The target was dephospho-CoA kinase from Helicobacter.

Target sequence: MNLKHAFVLTGGIGTGKSTVASLLSLHGYSVLDADKIAHELFEQHNTEIAQLFPEVATNNTITRQALAPLIFTNKSARTKLESLIHPKVRAKMLEQAQELEAHHQPYFLDIPLFFEIEGIKTYGISQVVLIYAPRELQITRLQTRDGLSLEQIEQRLNTQMDVEIKKSLSPFVLDNSKDLKHLQAEVDRLLAQIKGS

Starting nanobody (VHH), numbered sequentially along the chain: QVQLQESGGGLVQAGDSLRLSCTTSGSIDSIYRVGWFRQAPGEEREFGASITYDGITNYADSVKGRFTISRDNAKNTVYLQMNSLKAEDTAVYYCAAELAGVIGYFGEFAYWGQGTQVTVSS

Structure prediction before any mutation:
Amino acid sequence: MNLKHAFVLTGGIGTGKSTVASLLSLHGYSVLDADKIAHELFEQHNTEIAQLFPEVATNNTITRQALAPLIFTNKSARTKLESLIHPKVRAKMLEQAQELEAHHQPYFLDIPLFFEIEGIKTYGISQVVLIYAPRELQITRLQTRDGLSLEQIEQRLNTQMDVEIKKSLSPFVLDNSKDLKHLQAEVDRLLAQIKGS
Amino acid sequence: QVQLQESGGGLVQAGDSLRLSCTTSGSIDSIYRVGWFRQAPGEEREFGASITYDGITNYADSVKGRFTISRDNAKNTVYLQMNSLKAEDTAVYYCAAELAGVIGYFGEFAYWGQGTQVTVSS
């Protein structure tokens, strides 16, 4: 573990992590996307995943659409998928990060659920950038911007660590509780802090 | 990746009905939820309706009872049936897709169409 220039980008549902990732890319920084890698691995290991979930598989194949309702409602199903996928995602992410590390410039790893998967231990990276919004604002945004019912919001938040706990564990916090102009200023402040901007 | 194409917009009179279509292509087997949003001039984009792969629908209060979202999997198309249209429904209507996440379990509406104009004259 020797990733001196790596910064993990993480947050909770409704905190605006994707907007920050886009702003960082516009500033010219590399942002490695763990969920994109996970999607590719899902396709590559499709038959194996289908065998883990025969109840929602068809002809020894499985779609993410068919699996999603089971994963949202069943912790045992989530654990089975995670046990297969997370180690492979981590290996691929660390492989790509090692290539970027050779450039001696800051780069970002966009890893959802980083704290929930004990990412400091599993990735060996402690330079965490949390995209923060308080819980009440997460709920409001998810209702109005993403069209989720309160039941759907509660279901999704219950799988995540409290954002206030994440804030206390993160050396870098970007406040996204205001408008986009404020968030852009927060990104500028972060980049000044890390001196690689 | 996923592409979305809206169609069915146009000019109608208050009280009329209109049906919008959102045709999806690309990695369509990864789409968990499709939503319709709208943006009137000078306003922020607002949620209208959504439907999940397993058929769960949600509607904004402003359109509930007048708009119906539905899907036709054979055509990879999601419809928004808009009845009893009002002048305040005038907007550009966008469809958007949320992909089923693998490691996050929660996707945003990450893929958006170009929009289709709906104009309701009084």
């Amino acid at each position: 573990m020797n990733l001196k220039h790596a910064f993990v980008l993480t947050g909770g549902i409704g905190t605006g992590k994707s907007t920050v990732a886009s702003l960082l890319s516009l500033h010219g920084y590399s942002v490695l996307d763990a969920d994109k890698i996970a999607h590719e691995l899902f396709e590559q290991h499709n038959t194996e995943i289908a065998q883990l979930f025969p109840e929602v598989a068809t002809n020894n194949t499985i779609t993410r659409q068919a699996l999603a309702p089971l994963i949202f409602t069943n912790k045992s199903a989530r654990t089975k998928l995670e046990s297969l996928i997370h180690p492979k995602v981590r290996a691929k992410m660390l492989e790509q990060a090692q290539e970027l590390e050779a450039h001696h410039q800051p780069y970002f790893l966009d890893i959802p659920l980083f704290f929930e998967i004990e990412g400091i231990k599993t990735y060996g990276i402690s330079q965490v950038v949390l995209i923060y919004a308080p819980r009440e604002l997460q709920i409001t945004r998810l209702q109005t911007r993403d069209g989720l019912s309160l039941e759907q919001i509660e279901q999704r938040l219950n799988t995540q660590m409290d954002v206030e706990i994440k804030k206390s564990l993160s050396p870098f916090v970007l406040d996204n509780s205001k408008d986009l102009k404020h968030l852009q200023a927060e990104v500028d402040r972060l980049l000044a802090q890390i001196k690689g901007s | 990746q996923v592409q979305l194409q809206e169609s069915g917009g146009g000019l109608v009179q208050a009280g009329d009905s209109l049906r919008l279509s959102c045709t999806t292509s690309g990695s369509i087997d990864s789409i968990y939820r499709v939503g319709w949003f709208r943006q009137a001039p000078g306003e922020e984009r607002e949620f209208g309706a959504s439907i999940t792969y397993d058929g769960i629908t949600n509607y904004a209060d402003s359109v509930k009872g007048r708009f119906t979202i539905s899907r036709d999997n054979a055509k990879n198309t999601v419809y928004l049936q808009m009845n009893s249209l009002k002048a305040e429904d005038t907007a550009v209507y966008y469809c958007a897709a949320e992909l089923a996440g693998v490691i996050g379990y929660f996707g945003e509406f990450a893929y958006w169409g170009q929009g289709t104009q709906v104009t309701v004259s009084s």

All structures were computed, and every verdict on binding is a prediction drawn from those models rather than a measurement.

The first design changed Gly101 to Leu in the binder's CDR3, an edit predicted to be advantageous. Glycine had only grazed target Asp35, His39 and Arg64, whereas leucine rested against Asp35. The backbones of binder Ile103 and Gly104 gained hydrogen bonds to that aspartate, and binder Phe106 reached target Thr159, although binder Val102 lost contact with target Ile85. Replacing a flexible glycine may have settled the loop against the helix carrying Asp35. Leu101 was carried forward into the working design.

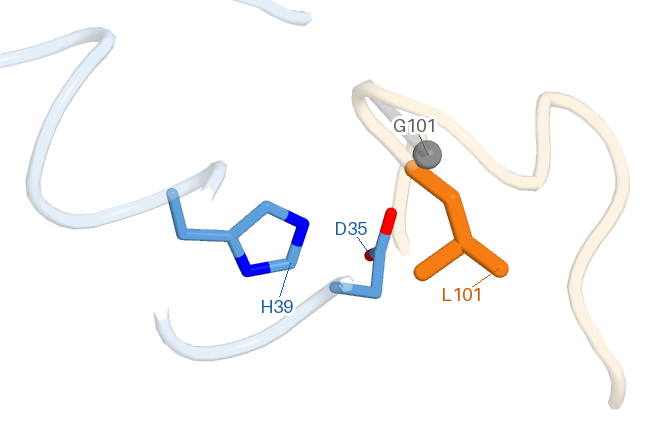
Gly101 to Leu beside target Asp35 and His39, with the old side chain gray, the new one orange and target residues blue. Dashes in these pictures mark polar contacts in a single prediction; the description keeps to bonds found in a majority of the models.

Two CDR3 edits, Glu98 to Asp and Phe106 to Leu, were together predicted to be severely damaging. Glu98 had formed a salt bridge with target Arg156, and Phe106 had lain against target Ile13, Phe72, Arg156 and Thr159. The edited binder could not be placed reliably on the target. Aspartate keeps the charge with less reach, and leucine offers less surface than an aromatic ring, so either could have contributed.

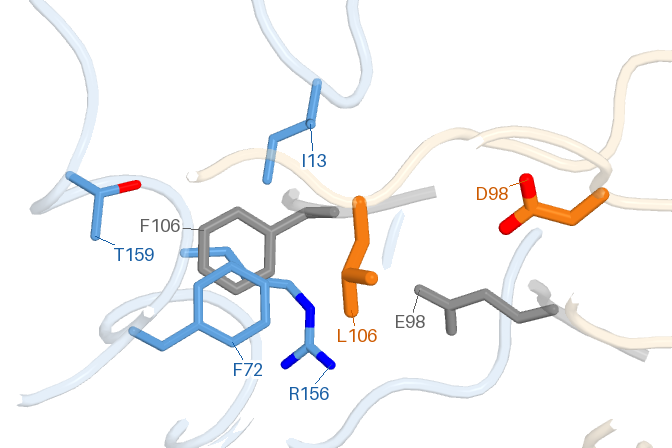
Phe106 to Leu and Glu98 to Asp, with target Ile13, Phe72, Arg156 and Thr159.

Changing Ile103 to Thr in CDR3 was predicted to be damaging. Isoleucine had nestled among target Ala34, Asp35, Ala38, His86, Val89 and Pro112. Threonine hydrogen-bonded to Asp35 and, through the backbone, to His86, but gave up that packing. Binder Val102 and Gly104 also lost their backbone bonds to Asp35. This largely nonpolar pocket appeared to value hydrophobic filling more than an added hydroxyl.

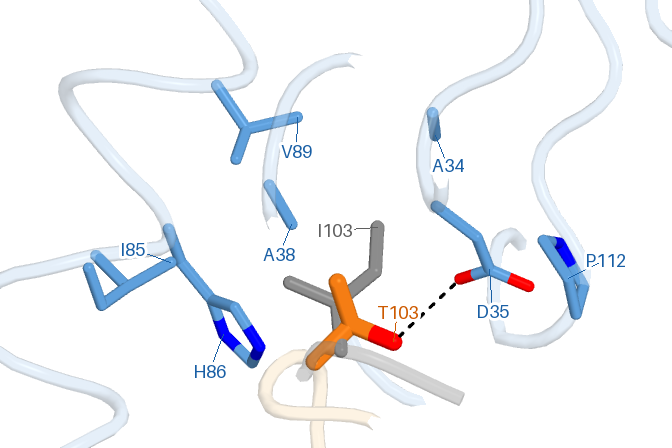
Ile103 to Thr among target Ala34, Asp35, Ala38, Ile85, His86, Val89 and Pro112.

The next design combined Ile56 to Val in CDR2 with Gly104 to Lys in CDR3, and the prediction was that the pair was damaging. Position 56 went from a marginal contact with target Gln152 to no consistent contact. Lys104 touched target Pro112, but lacked glycine's backbone hydrogen bond to target Asp35 and brought a positive charge near target Lys17. Binder Leu101 and Val102 also lost their contacts with Asp35. Crowding and repulsion at 104 were plausible causes, though the two edits were not separated.

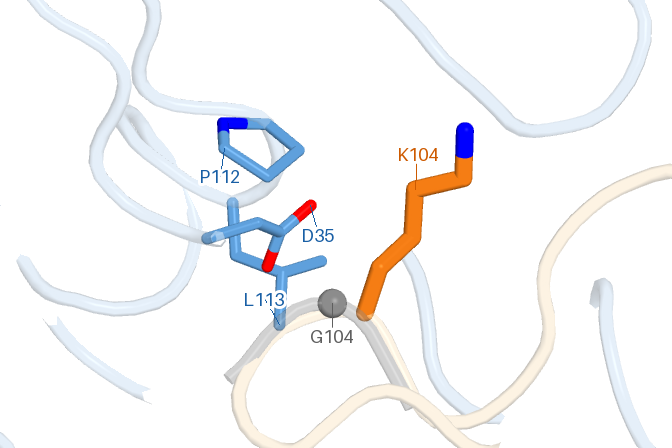
Gly104 to Lys with target Asp35, Pro112 and Leu113.

In CDR1, Arg33 to Tyr was predicted to be strongly damaging. Arginine had hydrogen-bonded to the backbone of target Asp146 and leaned on target Leu148, despite lying near the like charge of target Arg156. The tyrosine design yielded no dependable binding geometry, leaving no new contacts to explain the result. Removing a potential charge repulsion was evidently not enough to improve the prediction.

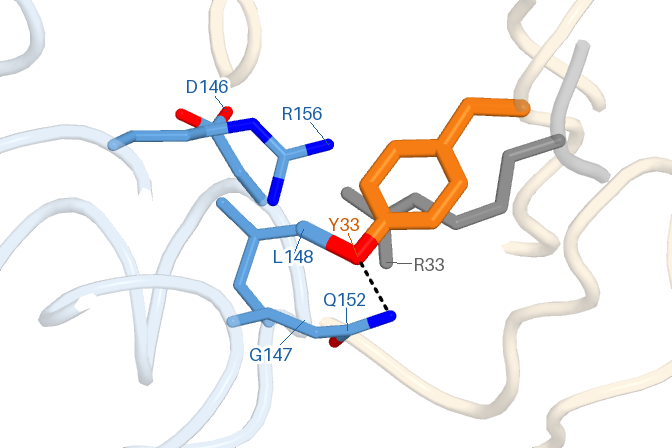
Arg33 to Tyr near target Asp146, Gly147, Leu148, Gln152 and Arg156.

Phe106 to Trp, in CDR3, was predicted to be tolerated, with essentially no change. Tryptophan kept the contacts with target Phe72, Arg156 and Thr159 but not with Ile13, while binder Arg33 gained a hydrogen bond to the backbone of target Gly147. The site seemed to accept a larger aromatic ring without rewarding it, and the working design kept phenylalanine.

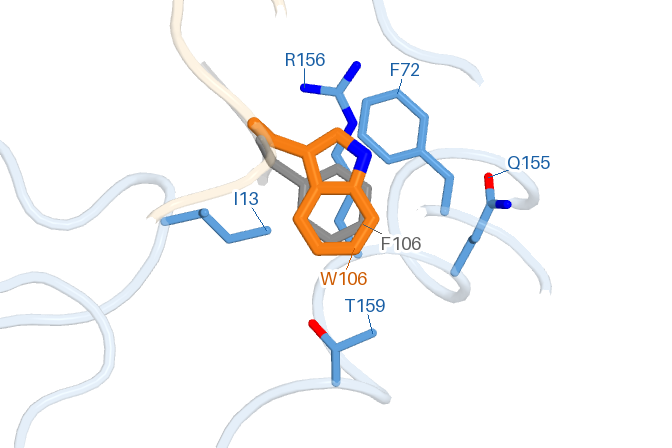
Phe106 to Trp with target Ile13, Phe72, Gln155, Arg156 and Thr159.

Pairing Tyr32 to Leu in CDR1 with Gly104 to Pro in CDR3 gave a design in which the edits were predicted to be highly damaging. Tyr32 had covered target Ala68, Pro69 and Phe72, whereas leucine only brushed Ala68. Proline met target Pro112 and Leu113, but it has no backbone NH to donate, and the bond to target Asp35 disappeared. Contacts from binder Asp54 to target Pro69 and from binder Tyr105 to target Phe72 were lost as well. Both edits removed interactions, so neither could be blamed alone.

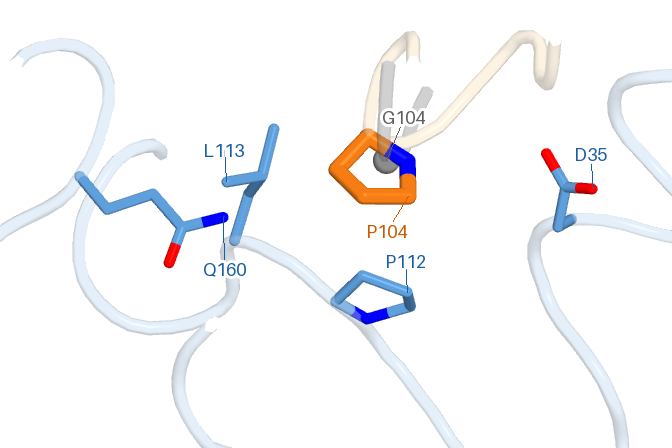
Gly104 to Pro with target Asp35, Pro112, Leu113 and Gln160.

A single CDR3 edit, Gly104 to Ile, was predicted to be damaging. Isoleucine exchanged the backbone hydrogen bond to target Asp35 for packing against target Pro112 and Leu113. Its neighbors suffered: binder Ile103 lost target His86, Tyr105 lost target Leu113, and Phe106 lost target Thr159. The added side chain probably displaced a loop that had fitted closely with glycine.

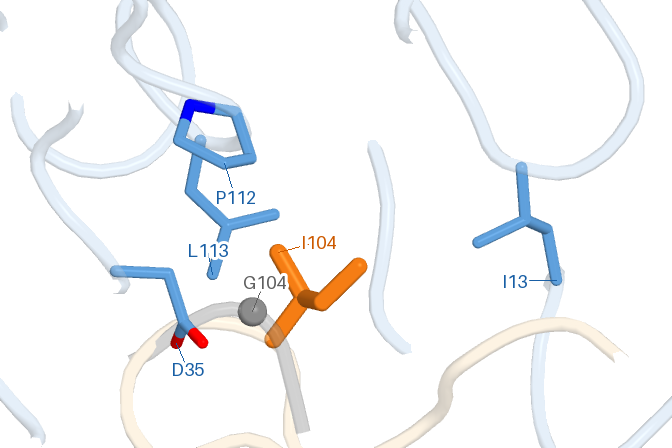
Gly104 to Ile with target Ile13, Asp35, Pro112 and Leu113.

For Glu98 to Pro, near the start of CDR3, the predicted effect was severely damaging. Glutamate had paired with target Arg156, and the proline design had no reliable modeled placement. Proline cannot make that salt bridge and also restricts the backbone. Together with the earlier design containing Asp98, this suggested that the position needed both glutamate's charge and its length.

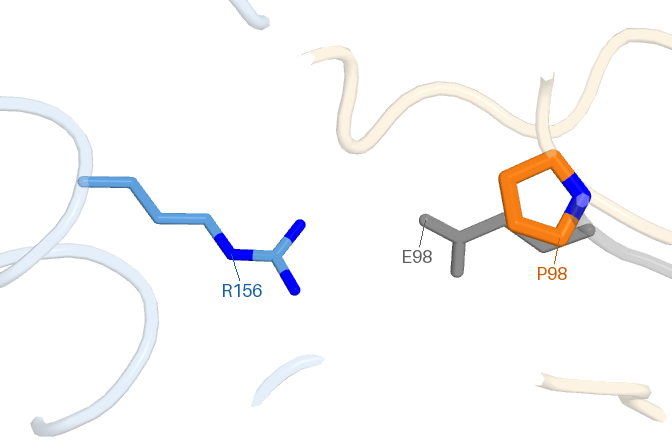
Glu98 to Pro beside target Arg156.

Changing Gly104 to Phe was predicted to be strongly damaging. The ring reached target Ile13, Pro112 and Leu113, but the backbone bond to target Asp35 was again absent. Binder Ile103 lost its packing against Asp35 and Pro112, and binder Phe106 parted from target Phe72. New hydrophobic contact at this point in CDR3 apparently came at the expense of more useful contacts on either side.

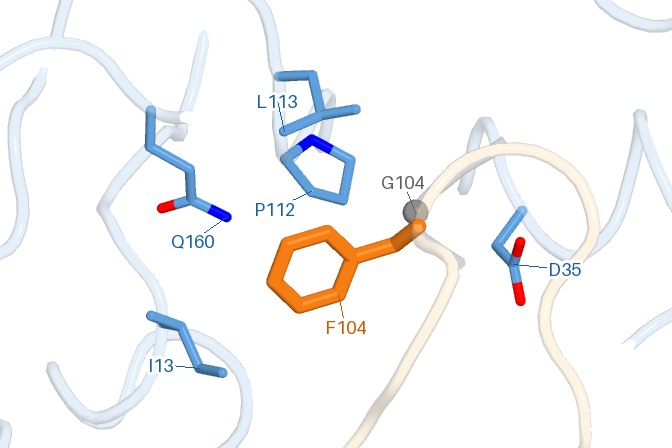
Gly104 to Phe with target Ile13, Asp35, Pro112, Leu113 and Gln160.

The CDR3 edit Leu99 to Glu was predicted to be advantageous. Leucine had made no lasting contact with the target, whereas glutamate formed a salt bridge with target Arg64, a helix residue already touched by binder Ala100 and Val102. Binder Phe109 also gained a backbone hydrogen bond to target Asp146, while Phe106 lost target Thr159. The gain most likely came from giving an idle position a charge complementary to its surroundings. Glu99 joined Leu101 in the working design.

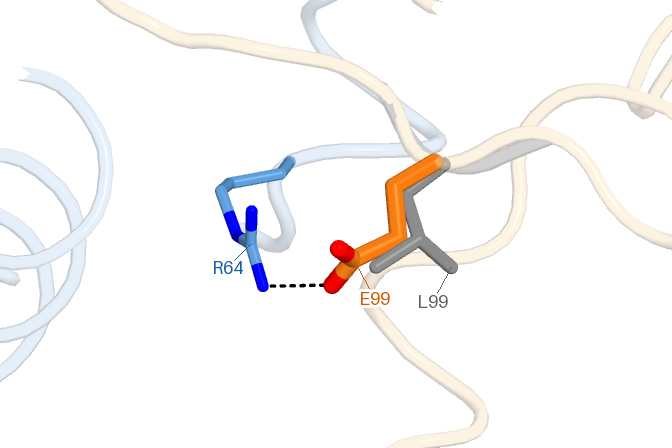
Leu99 to Glu beside target Arg64.

Tyr32 to Phe in CDR1 and Tyr105 to Phe in CDR3, made together, were predicted to be highly damaging. Phe32 retained the contacts with target Ala68, Pro69 and Phe72. Phe105 still lay against target Ile71, Phe72, Arg78 and Glu82, but lost Leu113 and, lacking a hydroxyl, the hydrogen bond to Glu82. Binder residues 101 to 103 also lost interactions with target Asp35. The contacts pointed to the Tyr105 hydroxyl as an anchor for the loop, although a contribution from position 32 could not be excluded.

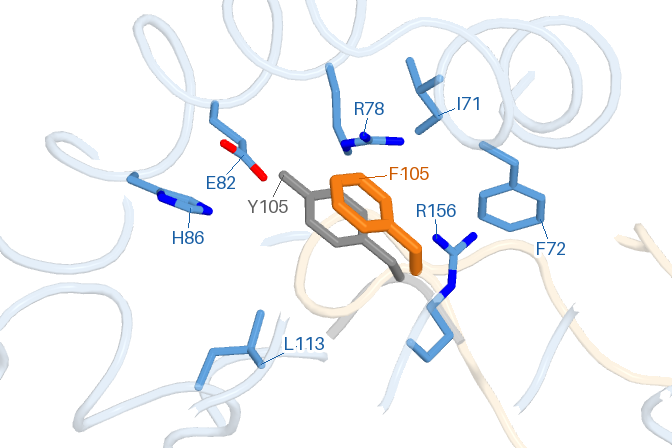
Tyr105 to Phe with target Ile71, Phe72, Arg78, Glu82, His86, Leu113 and Arg156.

Another design carried Arg33 to Gly in CDR1 and Leu101 to Phe in CDR3, a combination predicted to be severely damaging. Glycine kept none of arginine's contacts with target Asp146 and Leu148. Phe101 lay against target Ile71 instead of Asp35, and binder Val102 lost its backbone bond to Asp35. Binder Tyr53 and Tyr105 lost target Ala66 and Phe72, respectively. Either the missing arginine or the redirected side chain at 101 could have loosened the interface.

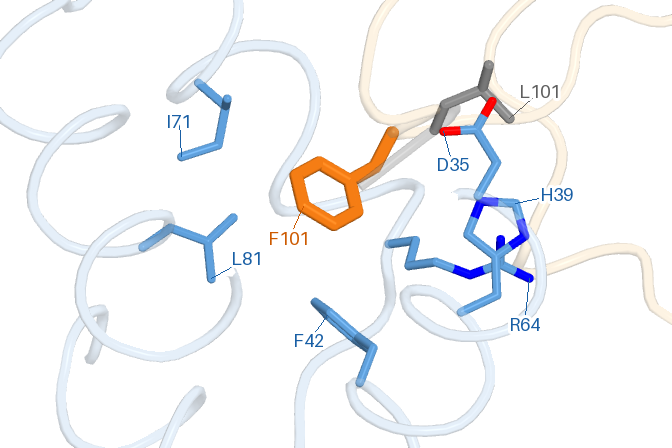
Leu101 to Phe with target Asp35, His39, Phe42, Arg64, Ile71 and Leu81.

Gly104 to Ile was tried again, now with Glu99 present, and was predicted to be strongly damaging. This time isoleucine touched target Arg78 and Leu113. The backbone bonds from binder positions 102 and 104 to target Asp35 were lost, as were the contacts of binder Ile103 with target His86 and binder Tyr105 with target Phe72. Every replacement at 104 had broken that position's bond to Asp35, consistent with a need for glycine's small size or backbone freedom.

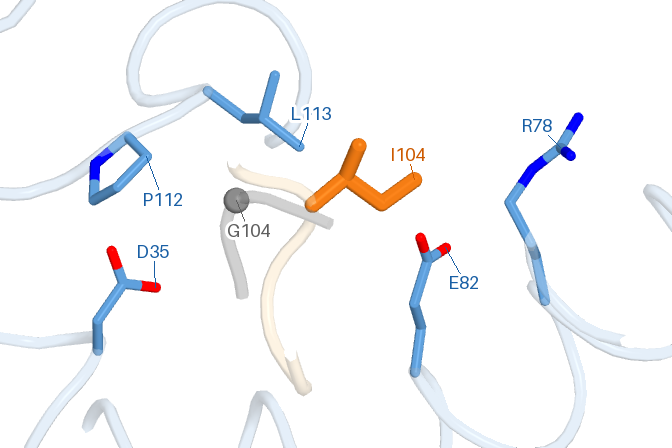
Gly104 to Ile with target Asp35, Arg78, Glu82, Pro112 and Leu113.

With Arg33 to Lys in CDR1, the edit was predicted to be highly damaging. Lysine remained a positive charge near target Arg156, yet made neither the hydrogen bond to the backbone of target Asp146 nor the contact with target Leu148. Binder Val102 and Phe109 lost their backbone bonds to target Asp35 and Asp146, respectively. Charge alone therefore seemed unable to stand in for arginine's longer side chain and flat guanidinium group.

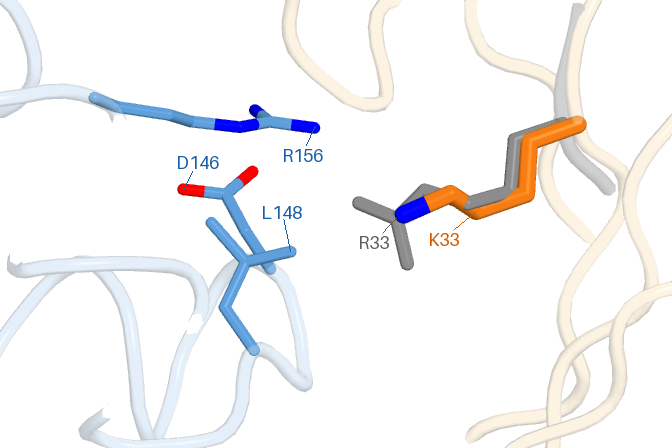
Arg33 to Lys with target Asp146, Leu148 and Arg156.

Asp29 to Thr in CDR1 and Phe109 to Leu in CDR3 were jointly predicted to be advantageous. Like aspartate, Thr29 touched target Thr63 and made a backbone-to-backbone hydrogen bond with target Gln65. Leu109 still rested on target Asp146, though without the backbone hydrogen bond seen with phenylalanine. These contacts did not explain the improvement, and neither edit could be credited separately. Both entered the working design.

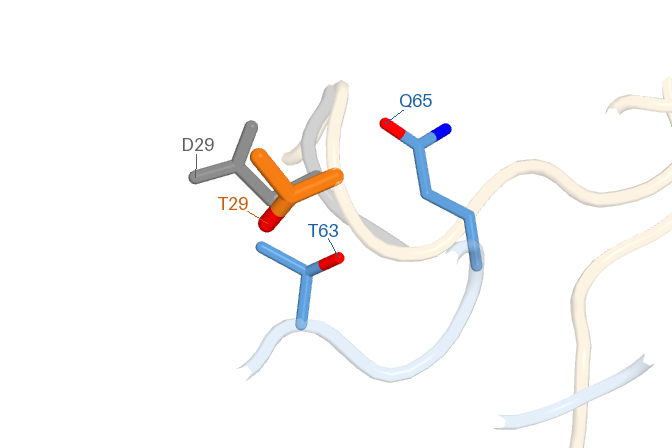
Asp29 to Thr beside target Thr63 and Gln65.

Changing Thr29 to Gln was predicted to be tolerated, leaving the design about level with the working design. Glutamine preserved the contact with target Thr63 and the backbone pairing with target Gln65, and binder Arg33 added a bond to the backbone of target Gly147. A main-chain interaction can accommodate different side chains, which probably accounted for the indifference. Thr29 was retained.

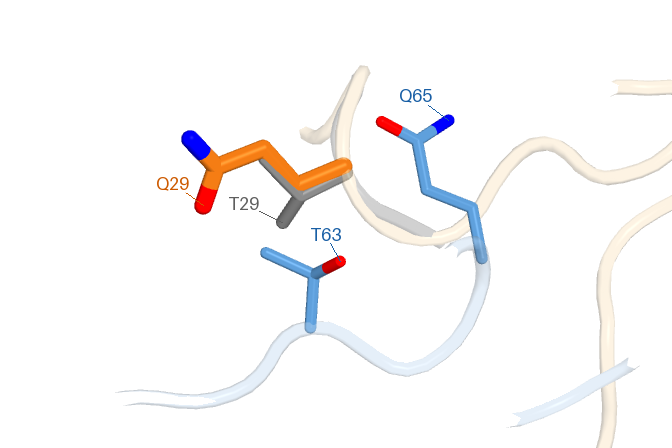
Thr29 to Gln beside target Thr63 and Gln65.

Arg33 to Tyr, revisited in the updated working design, was predicted to be severely damaging. Here tyrosine could be placed: it hydrogen-bonded to the backbones of target Asp146 and Gly147, touched target Leu148 and removed the like charge near target Arg156. The only loss elsewhere was the packing of binder Ile103 on target Asp35. The contacts did not account for so large a penalty, and arginine's importance may have extended beyond its bonds to the target.

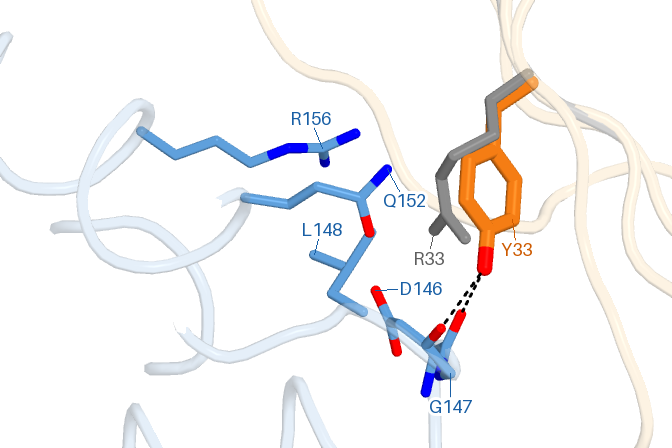
Arg33 to Tyr with target Asp146, Gly147, Leu148, Gln152 and Arg156.

The best design overall carried Asp29 to Thr, Leu99 to Glu, Gly101 to Leu and Phe109 to Leu. It was predicted to bind far better than the starting nanobody, and its interface was modeled with confidence.

Final sequence: QVQLQESGGGLVQAGDSLRLSCTTSGSITSIYRVGWFRQAPGEEREFGASITYDGITNYADSVKGRFTISRDNAKNTVYLQMNSLKAEDTAVYYCAAEEALVIGYFGELAYWGQGTQVTVSS

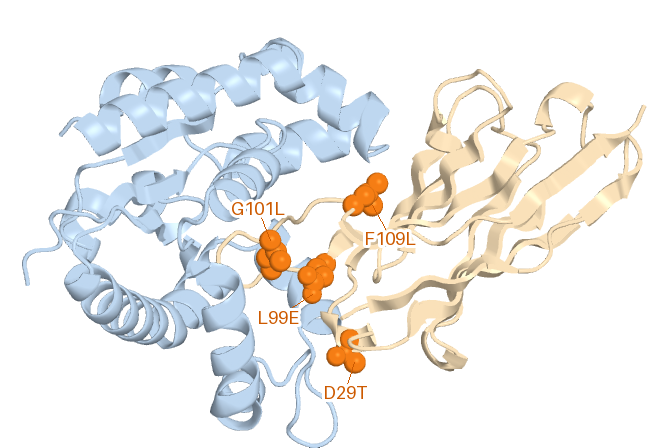
The whole final complex, with the target pale blue, the binder pale orange and side chains that differ from the start shown as orange spheres.

The predictions favored a binder whose CDR3 lay closely along the target helix bearing Asp35, with backbone hydrogen bonds from positions 102 to 104. That arrangement was best served by leucine at 101, hydrophobic Ile103 in the pocket near target Ala38, Val89 and Pro112, and glycine at 104. Glutamates at binder positions 98 and 99 complemented target Arg156 and Arg64. Aromatic residues were favored at binder positions 32, 105 and 106 around target Phe72, with Tyr105 also bonding to target Glu82, although the evidence against other residues there came from paired edits. Binder position 33, facing target Asp146 and Leu148, favored arginine over every alternative tried. There was more latitude at 29, which accepted threonine or glutamine, and at 106, which accepted tryptophan, while leucine served at 109. The changes to avoid, by these predictions, were adding a side chain at 104, making 103 smaller and polar, replacing Arg33, and giving up Glu98 or the tyrosine pair at 32 and 105.